Engineer: The target is the KEOPS complex Pcc1-like subunit from a Candidatus Bathyarchaeota archaeon, with this sequence: MERVDPSGPVYAEITIDLPGDLADVMEGSLAPEVERPTSERSQVEVVAGEGKLVIRIKASDVAALRAAVNSYLRWVGAILDVVGSIE

The starting nanobody, numbered sequentially along its chain, is: QVQLVESGGGLVQAGGSLRLSCVVSGSTFDNNIMGWYRQAPGKQRELVAAIFRGGHAYYVDSVKGRFTISKDNAKKTVYLQMNSLKPEDTADYFCNLLLLGDDITKVWGQGTQVTVSS

Co-folded model of the target and the binder:
Amino acid sequence: MERVDPSGPVYAEITIDLPGDLADVMEGSLAPEVERPTSERSQVEVVAGEGKLVIRIKASDVAALRAAVNSYLRWVGAILDVVGSIE
Amino acid sequence: QVQLVESGGGLVQAGGSLRLSCVVSGSTFDNNIMGWYRQAPGKQRELVAAIFRGGHAYYVDSVKGRFTISKDNAKKTVYLQMNSLKPEDTADYFCNLLLLGDDITKVWGQGTQVTVSS
């Protein structure tokens, strides 16, 4: 049975379209988490610009990728819930 | 253990002003997302204002231009300056702190009552 090589790096990119300056707010709110990575097996970049938030994740394996994706989406969701309460 | 203590509520005539304070203890204050919520009798708690890292602030439309949220990192305090108060602003006001770490945590204070008379 052949599988994708789990020891090679894996990569994910999440792009979220956000109105106004909300992308900038999101980038700033996630910056502390980017500076203190969830594990040494992943690296994350968060960039805001032109109404978009881009989260780029490089991980050593699929398990690390899944963990990082899940964490960042949970955090994004929590921040959006705050903003959504305003709307 | 993180604790939030609100103060500054009271009775005020319409058109008046109040400043609410929320002091945070037991946690690092930096990089927290904080907000003020309010709950009128028989209604659900609603967000009034939120302040994000870097000082970006968001307001519900009904208070925009009248209320200002701000932080003092040295005092570990978030403020809500409420101007041009209306009777419909009458509510219990609660401070909230959102922690994003490994577990997302919402911490609430006990509230401070604001009553605006006609």
């Amino acid at each position: 049975m052949e599988r994708v090589d789990p020891s090679g790096p894996v990569y994910a990119e999440i792009t979220i379209d956000l109105p106004g300056d909300l992308a900038d707010v999101m980038e700033g709110s996630l910056a502390p988490e980017v500076e203190r990575p969830t594990s040494e097996r992943s690296q994350v970049e968060v960039v805001a610009g032109e109404g978009k938030l881009v989260i780029r994740i490089k991980a050593s394996d699929v398990a690390a990728l899944r963990a990082a994706v899940n964490s960042y989406l949970r955090w994004v969701g929590a921040i959006l819930d705050v903003v959504g309460s305003i709307e | 253990q993180v604790q939030l203590v609100e103060s500054g509520g009271g009775l005020v005539q319409a058109g008046g002003s109040l400043r609410l304070s929320c002091v945070v203890s037991g946690s690092t204050f930096d990089n927290n997302i904080m907000g003020w919520y309010r709950q009128a009798p028989g209604k659900q708690r609603e967000l009034v204002a939120a302040i994000f890292r870097g000082g970006h602030a968001y307001y519900v439309d009904s208070v925009k231009g009248r209320f200002t949220i701000s932080k003092d990192n040295a005092k570990k305090t978030v403020y809500l300056q409420m101007n041009s108060l209306k009777p419909e602003d009458t509510a219990d006001y609660f401070c909230n702190l959102l922690l994003l770490g490994d577990d997302i945590t919402k911490v609430w204070g006990q509230g401070t009552q604001v009553t605006v008379s006609s």

Analyst: Every structure and every effect on binding here is computed from a model of the interface, not measured.

Engineer: What happens with F52N in CDR2 and L100M in CDR3?

Analyst: The pair is predicted to impair binding. Phe52 originally rests on the target's Val25, Ile79 and Val82, while Leu100 meets its Glu33, Trp75 and Ile79. The mutant cannot be placed reliably. Polar asparagine probably suits that greasy patch poorly, but either mutation could be responsible. The starting design remains the incumbent.

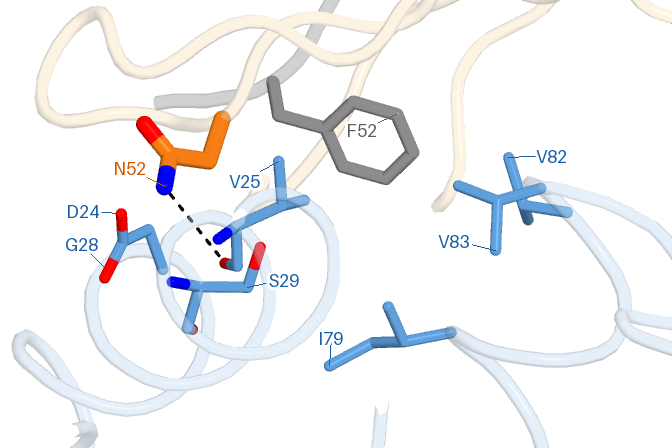
F52N near the target's Val25, Ile79 and Val82, with the old side chain gray, the new one orange and target residues blue. Throughout, dashed lines are the polar contacts of just the one model drawn; a bond that most other predictions lack is treated as absent in the text.

Engineer: And R53E, in CDR2?

Analyst: The predicted effect is neutral, so it is not kept. Glutamate lies against the target's Pro32 just as arginine does, though the binder's Leu100 loses touch with the target's Ile79. Tolerating a charge reversal suggests that charge matters little here.

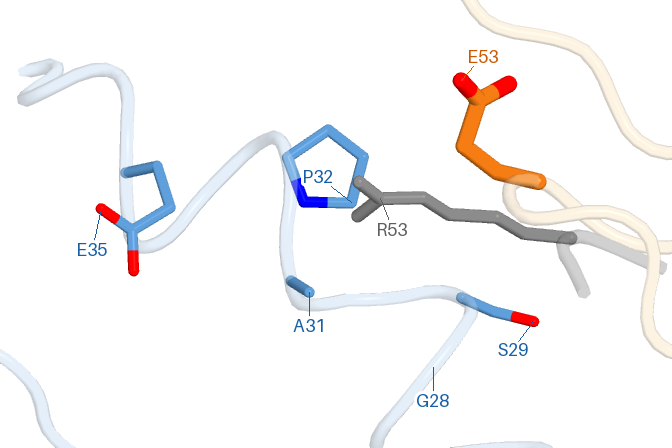
R53E beside the target's Gly28, Ser29 and Pro32.

Engineer: How does L100Y do by itself?

Analyst: It underperforms in silico and is dropped. Besides its side-chain contacts, Leu100 makes a backbone hydrogen bond to the target's Trp75. With tyrosine there is no trustworthy binding arrangement, perhaps because this spot needs leucine's particular shape.

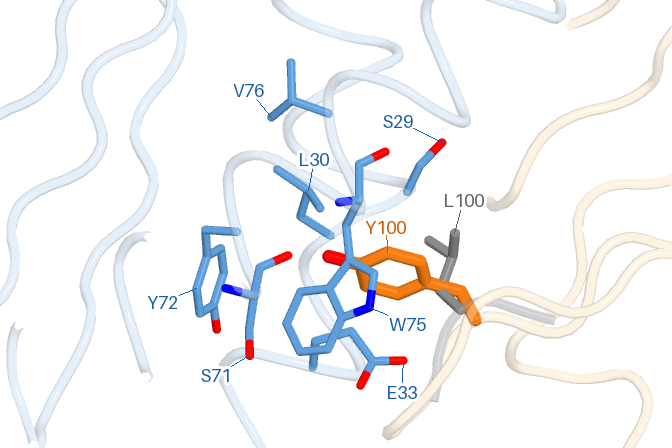
L100Y laid onto the earlier pose, near the target's Glu33 and Trp75.

Engineer: What about I33F in CDR1 with L100H?

Analyst: That mutant is strongly disfavored by the calculation. Ile33 and Leu100 both touch the target's Ile79 in the incumbent, and replacing them with rings leaves the docking uncertain. Crowding is plausible, though the mutations cannot be judged separately.

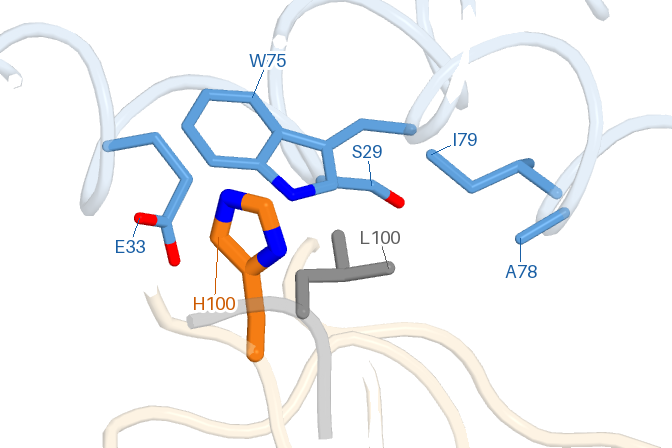
L100H laid onto the earlier pose, near the target's Glu33, Trp75 and Ile79.

Engineer: Suppose I33S is combined with R53G.

Analyst: Predicted binding hardly changes, and the incumbent stays. Ser33 gives up the target's Ile79 and only grazes its Ser29. Gly53 trades the target's Pro32 for faint contact with Val25, Gly28 and Ser29. The binder's His56 gains the target's Asp24, while Leu100 loses Ile79, so gains and losses may cancel.

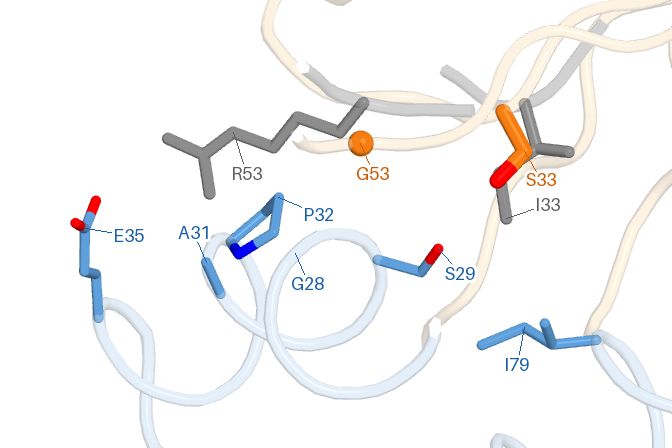
R53G and I33S with the target's Ser29, Pro32 and Ile79.

Engineer: And N31I in CDR1 with R53Q?

Analyst: Affinity is expected to stay about level, so neither is kept. Gln53 still leans on the target's Pro32, while Ile31 loses asparagine's slight contact with it. The binder's Asn32 gains hydrogen bonds to the target's Ser29 backbone and Glu33. Ile33 picks up the target's Val82, but Phe52 loses it, and Leu100 lets go of Ile79.

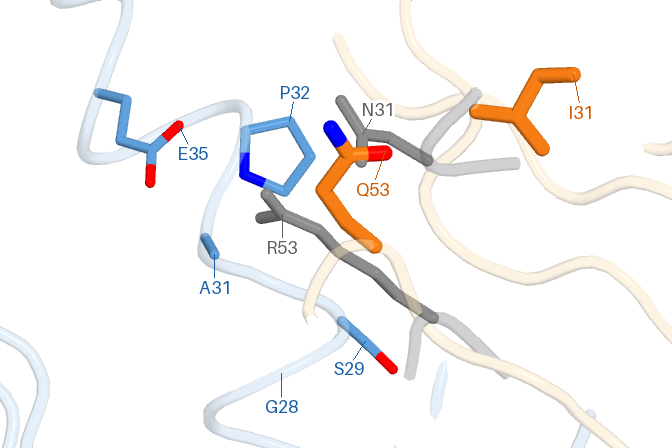
R53Q and N31I near the target's Gly28, Ser29 and Pro32.

Engineer: What comes of N31T with L100D?

Analyst: The predicted effect is negative, and the incumbent holds. Asp100 forms a salt bridge with the target's Arg74 and still touches Trp75, which Thr31 skims. However, the nanobody shifts. Despite some new contacts, its Leu47, Phe52 and Arg53 lose the target's Ser85, Val82 and Pro32, respectively. A new salt bridge need not mean a better interface.

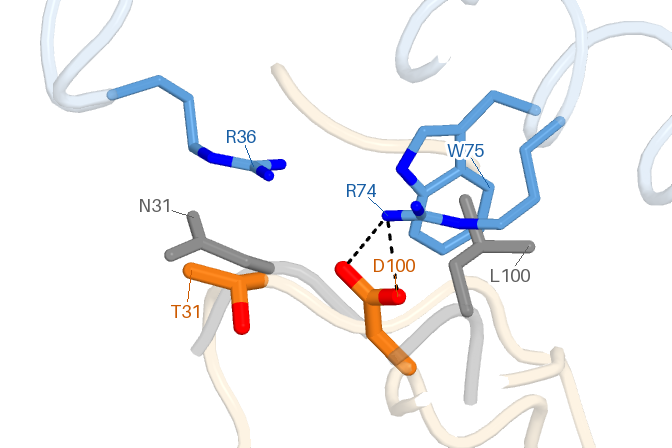
L100D and N31T near the target's Arg74 and Trp75, with the old binder laid onto the new pose.

Engineer: How about L100I and G101P, neighbors in CDR3?

Analyst: They are expected to reduce affinity sharply and are discarded. In the incumbent, both positions hydrogen-bond through their backbones to the target's Trp75, whereas the mutant has no dependable placement. Proline lacks an amide hydrogen and isoleucine branches close to the backbone, so either might disturb the loop.

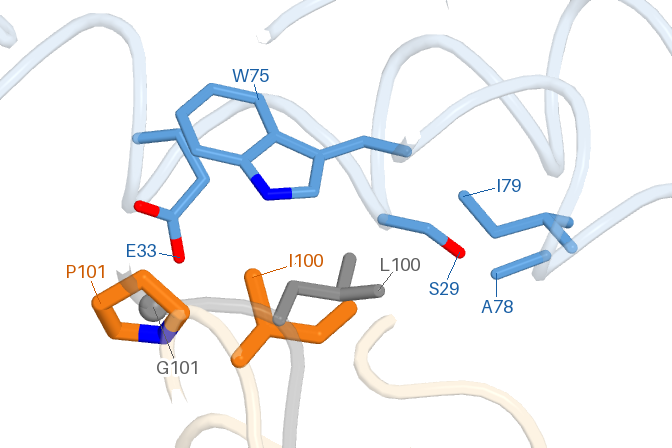
L100I and G101P laid onto the earlier pose, near the target's Glu33 and Trp75.

Engineer: And F52L with L98F in CDR3?

Analyst: The calculation disfavors this mutant too. Phe52 loses the ring that covers the target's Val25, Ile79 and Val82, while Leu98, which sits against the target's Ala78, grows bulkier. No reliable complex emerges to show which matters, but hydrophobicity alone seems insufficient.

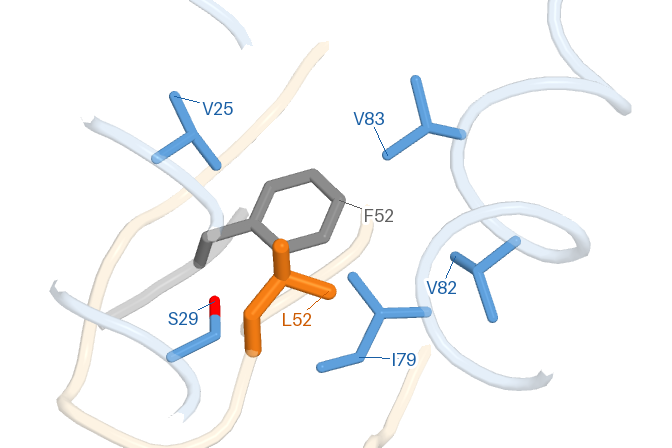
F52L facing the target's Val25, Ile79 and Val82.

Engineer: What does R53G do alone?

Analyst: It is predicted to improve binding and becomes the incumbent. Arginine's contact with the target's Pro32 gives way to a backbone hydrogen bond to Ser29. The binder's Ile33 and His56 gain the target's Ser29 and Asp24, respectively, although Leu100 loses Ile79. Removing the side chain probably lets the loop settle closer, which glutamate and glutamine would not allow. By comparison, I33S appears to cancel this benefit in the earlier pair.

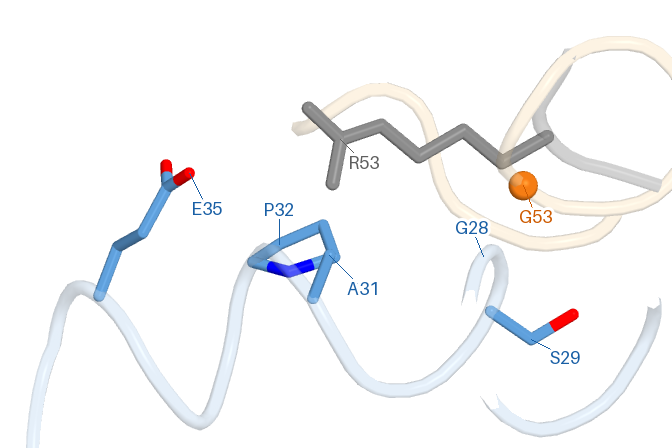
R53G beside the target's Gly28, Ser29 and Pro32.

Engineer: On that design, what do H56A in CDR2 and L100I give?

Analyst: The predicted effect is strongly negative, so both are dropped. His56 lies against the target's Asp24 and Val25, whereas alanine makes only glancing contacts. Ile100 keeps the target's Trp75 but exchanges Glu33 for Arg74. The nanobody also moves, taking its framework Leu47 off the target's Ser85 and Ile86.

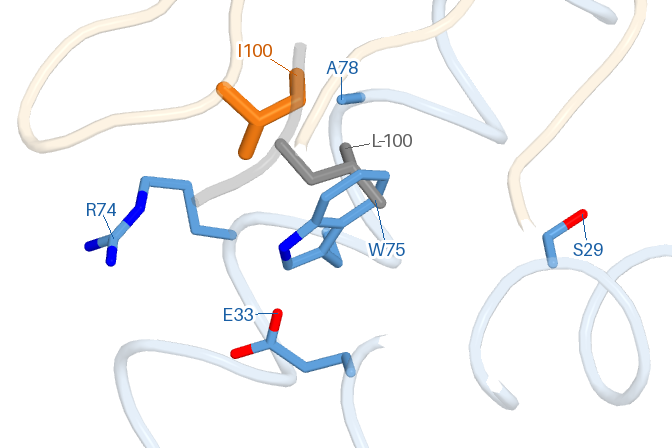
L100I near the target's Glu33, Arg74 and Trp75.

Engineer: What about G54Y and Y58K, both in CDR2?

Analyst: This mutant outperforms the incumbent by a wide margin in silico and replaces it. Gly54 merely brushes the target's Gly28, but tyrosine covers Gly28 and Glu27 and hydrogen-bonds to Glu27. At binder position 58, a hydrogen bond to the target's Asp21 gives way to salt bridges with Asp21 and Glu87. Lysine keeps the target's Ile86 but loses Val25, and Leu98 slips off Ala78. Both mutations look suited to this acidic region, though their shares are unknown.

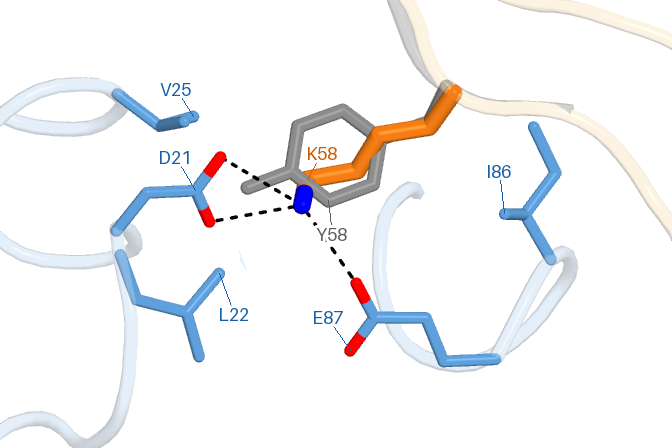
Y58K among the target's Asp21, Ile86 and Glu87.

Engineer: And N32V with I33V, in CDR1?

Analyst: Together they are expected to enhance affinity, and both carry forward. Asn32 has no lasting target contact, and Val32 only just reaches the target's Pro32. Val33 keeps the target's Ser29 but gives up Ile79, while the binder's Leu98 regains Ala78. These small changes do not clearly explain the gain.

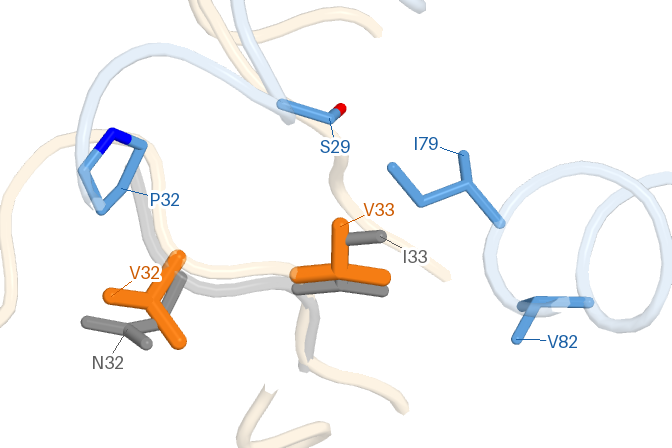
I33V and N32V near the target's Ser29, Pro32 and Ile79.

Engineer: What follows from Y54E and K58A?

Analyst: They are predicted to impair binding severely, so the incumbent stands. Glu54 abandons tyrosine's contacts with the target's Asp24, Glu27 and Gly28, plausibly through charge repulsion. Ala58 still touches the target's Ile86 but cannot form the salt bridge to Asp21. Hydrogen bonds from the binder's Gly53 to Ser29 and His56 to Asp24 also disappear.

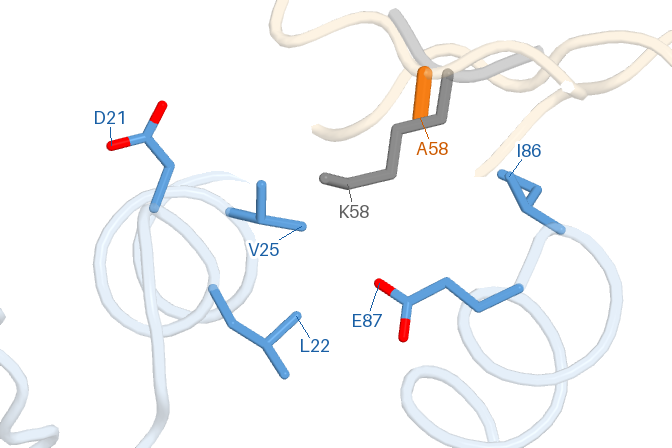
K58A near the target's Asp21, Ile86 and Glu87.

Engineer: How do G101S and I104V fare in CDR3?

Analyst: The calculation finds little difference, and they are not adopted. Ser101 preserves the backbone hydrogen bond to the target's Trp75, and Leu100 gains one there. The shorter Val104 loses Trp75 but retains the target's Arg74 and Ala78. Modest changes seem tolerable here.

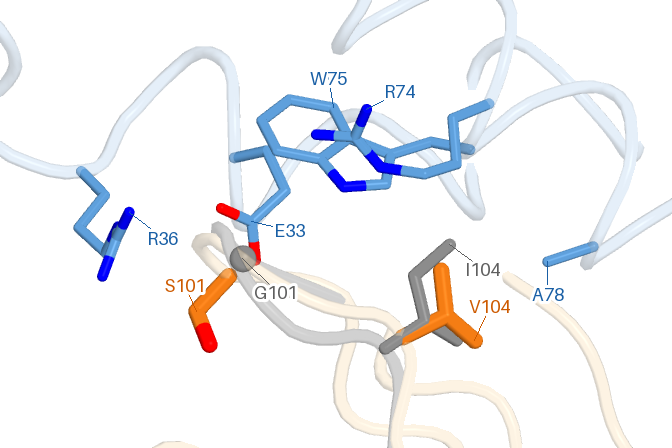
I104V and G101S near the target's Arg74, Trp75 and Ala78.

Engineer: And D30Y in CDR1 with K58Y?

Analyst: The mutant underperforms in silico and is set aside. Binder position 30 only grazes the target's Pro32 either way. Tyr58 recovers the target's Val25 but replaces the Asp21 salt bridge with a hydrogen bond. Although the binder's His56 also gains Asp21, the lost positive charge is the likelier cause, with D30Y not ruled out.

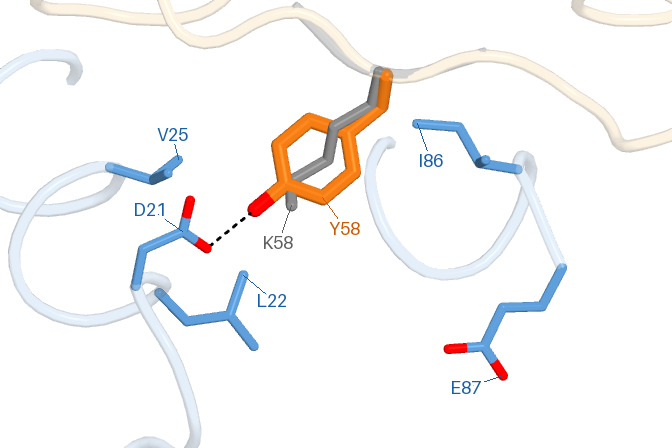
K58Y beside the target's Asp21, Val25 and Ile86.

Engineer: What about L98I and I104R in CDR3?

Analyst: A large drop in affinity is predicted, so neither stays. Ile98 contacts the target's Val82 instead of Ala78 and Ile79. Arg104 loses isoleucine's hold on the target's Arg74, Trp75 and Ala78, perhaps repelled by Arg74. Farther away, the binder's Tyr54 loses its hydrogen bond to the target's Glu27.

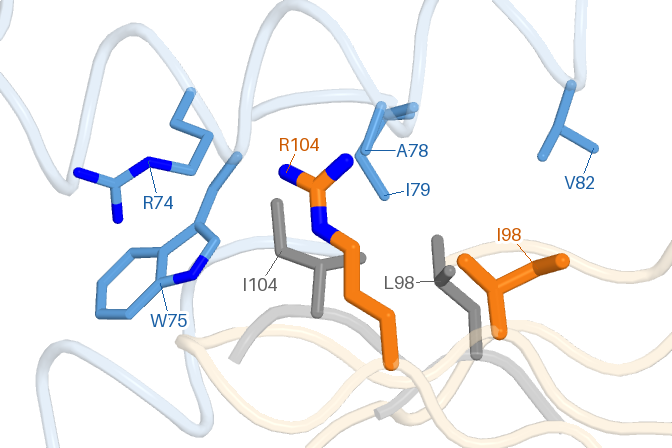
I104R and L98I near the target's Arg74, Trp75, Ala78 and Val82.

Engineer: Which design comes out best overall?

Analyst: The one carrying N32V, I33V, R53G, G54Y and Y58K. It far outperforms the start in silico, with a confidently modelled interface: QVQLVESGGGLVQAGGSLRLSCVVSGSTFDNVVMGWYRQAPGKQRELVAAIFGYGHAKYVDSVKGRFTISKDNAKKTVYLQMNSLKPEDTADYFCNLLLLGDDITKVWGQGTQVTVSS

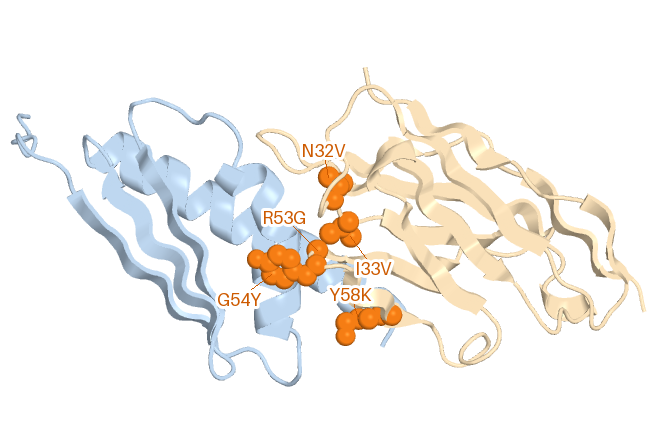
The final complex, with the target pale blue, the binder pale orange and side chains that differ from the start as orange spheres.

Engineer: So what does this target want from a binder?

Analyst: The predictions favor a hydrophobic center with complementary polar edges. The binder's Phe52 covers the target's Val25, Ile79, Val82, Val83 and Ile86, and framework Leu47 and Val60 also meet Ile86. In CDR3, Leu98, Leu100 and Ile104 supply aliphatic side chains around the target's Trp75 and Ala78, while the backbones of Gly101 and Asp102 hydrogen-bond to its Trp75 and Arg74.

Along the target's acidic stretch, the calculations favor Tyr54 against Glu27, His56 against Asp24 and positively charged Lys58 against Asp21. They prefer glycine at binder position 53, whose backbone reaches the target's Ser29, and the valine pair at 32 and 33.

They argue against replacing Leu100, Phe52 or Leu98, against proline at 101 or arginine at 104, and against an acidic residue at 54 or losing the charge at 58. Most of those warnings come from paired mutations, with only L100Y disfavored on its own.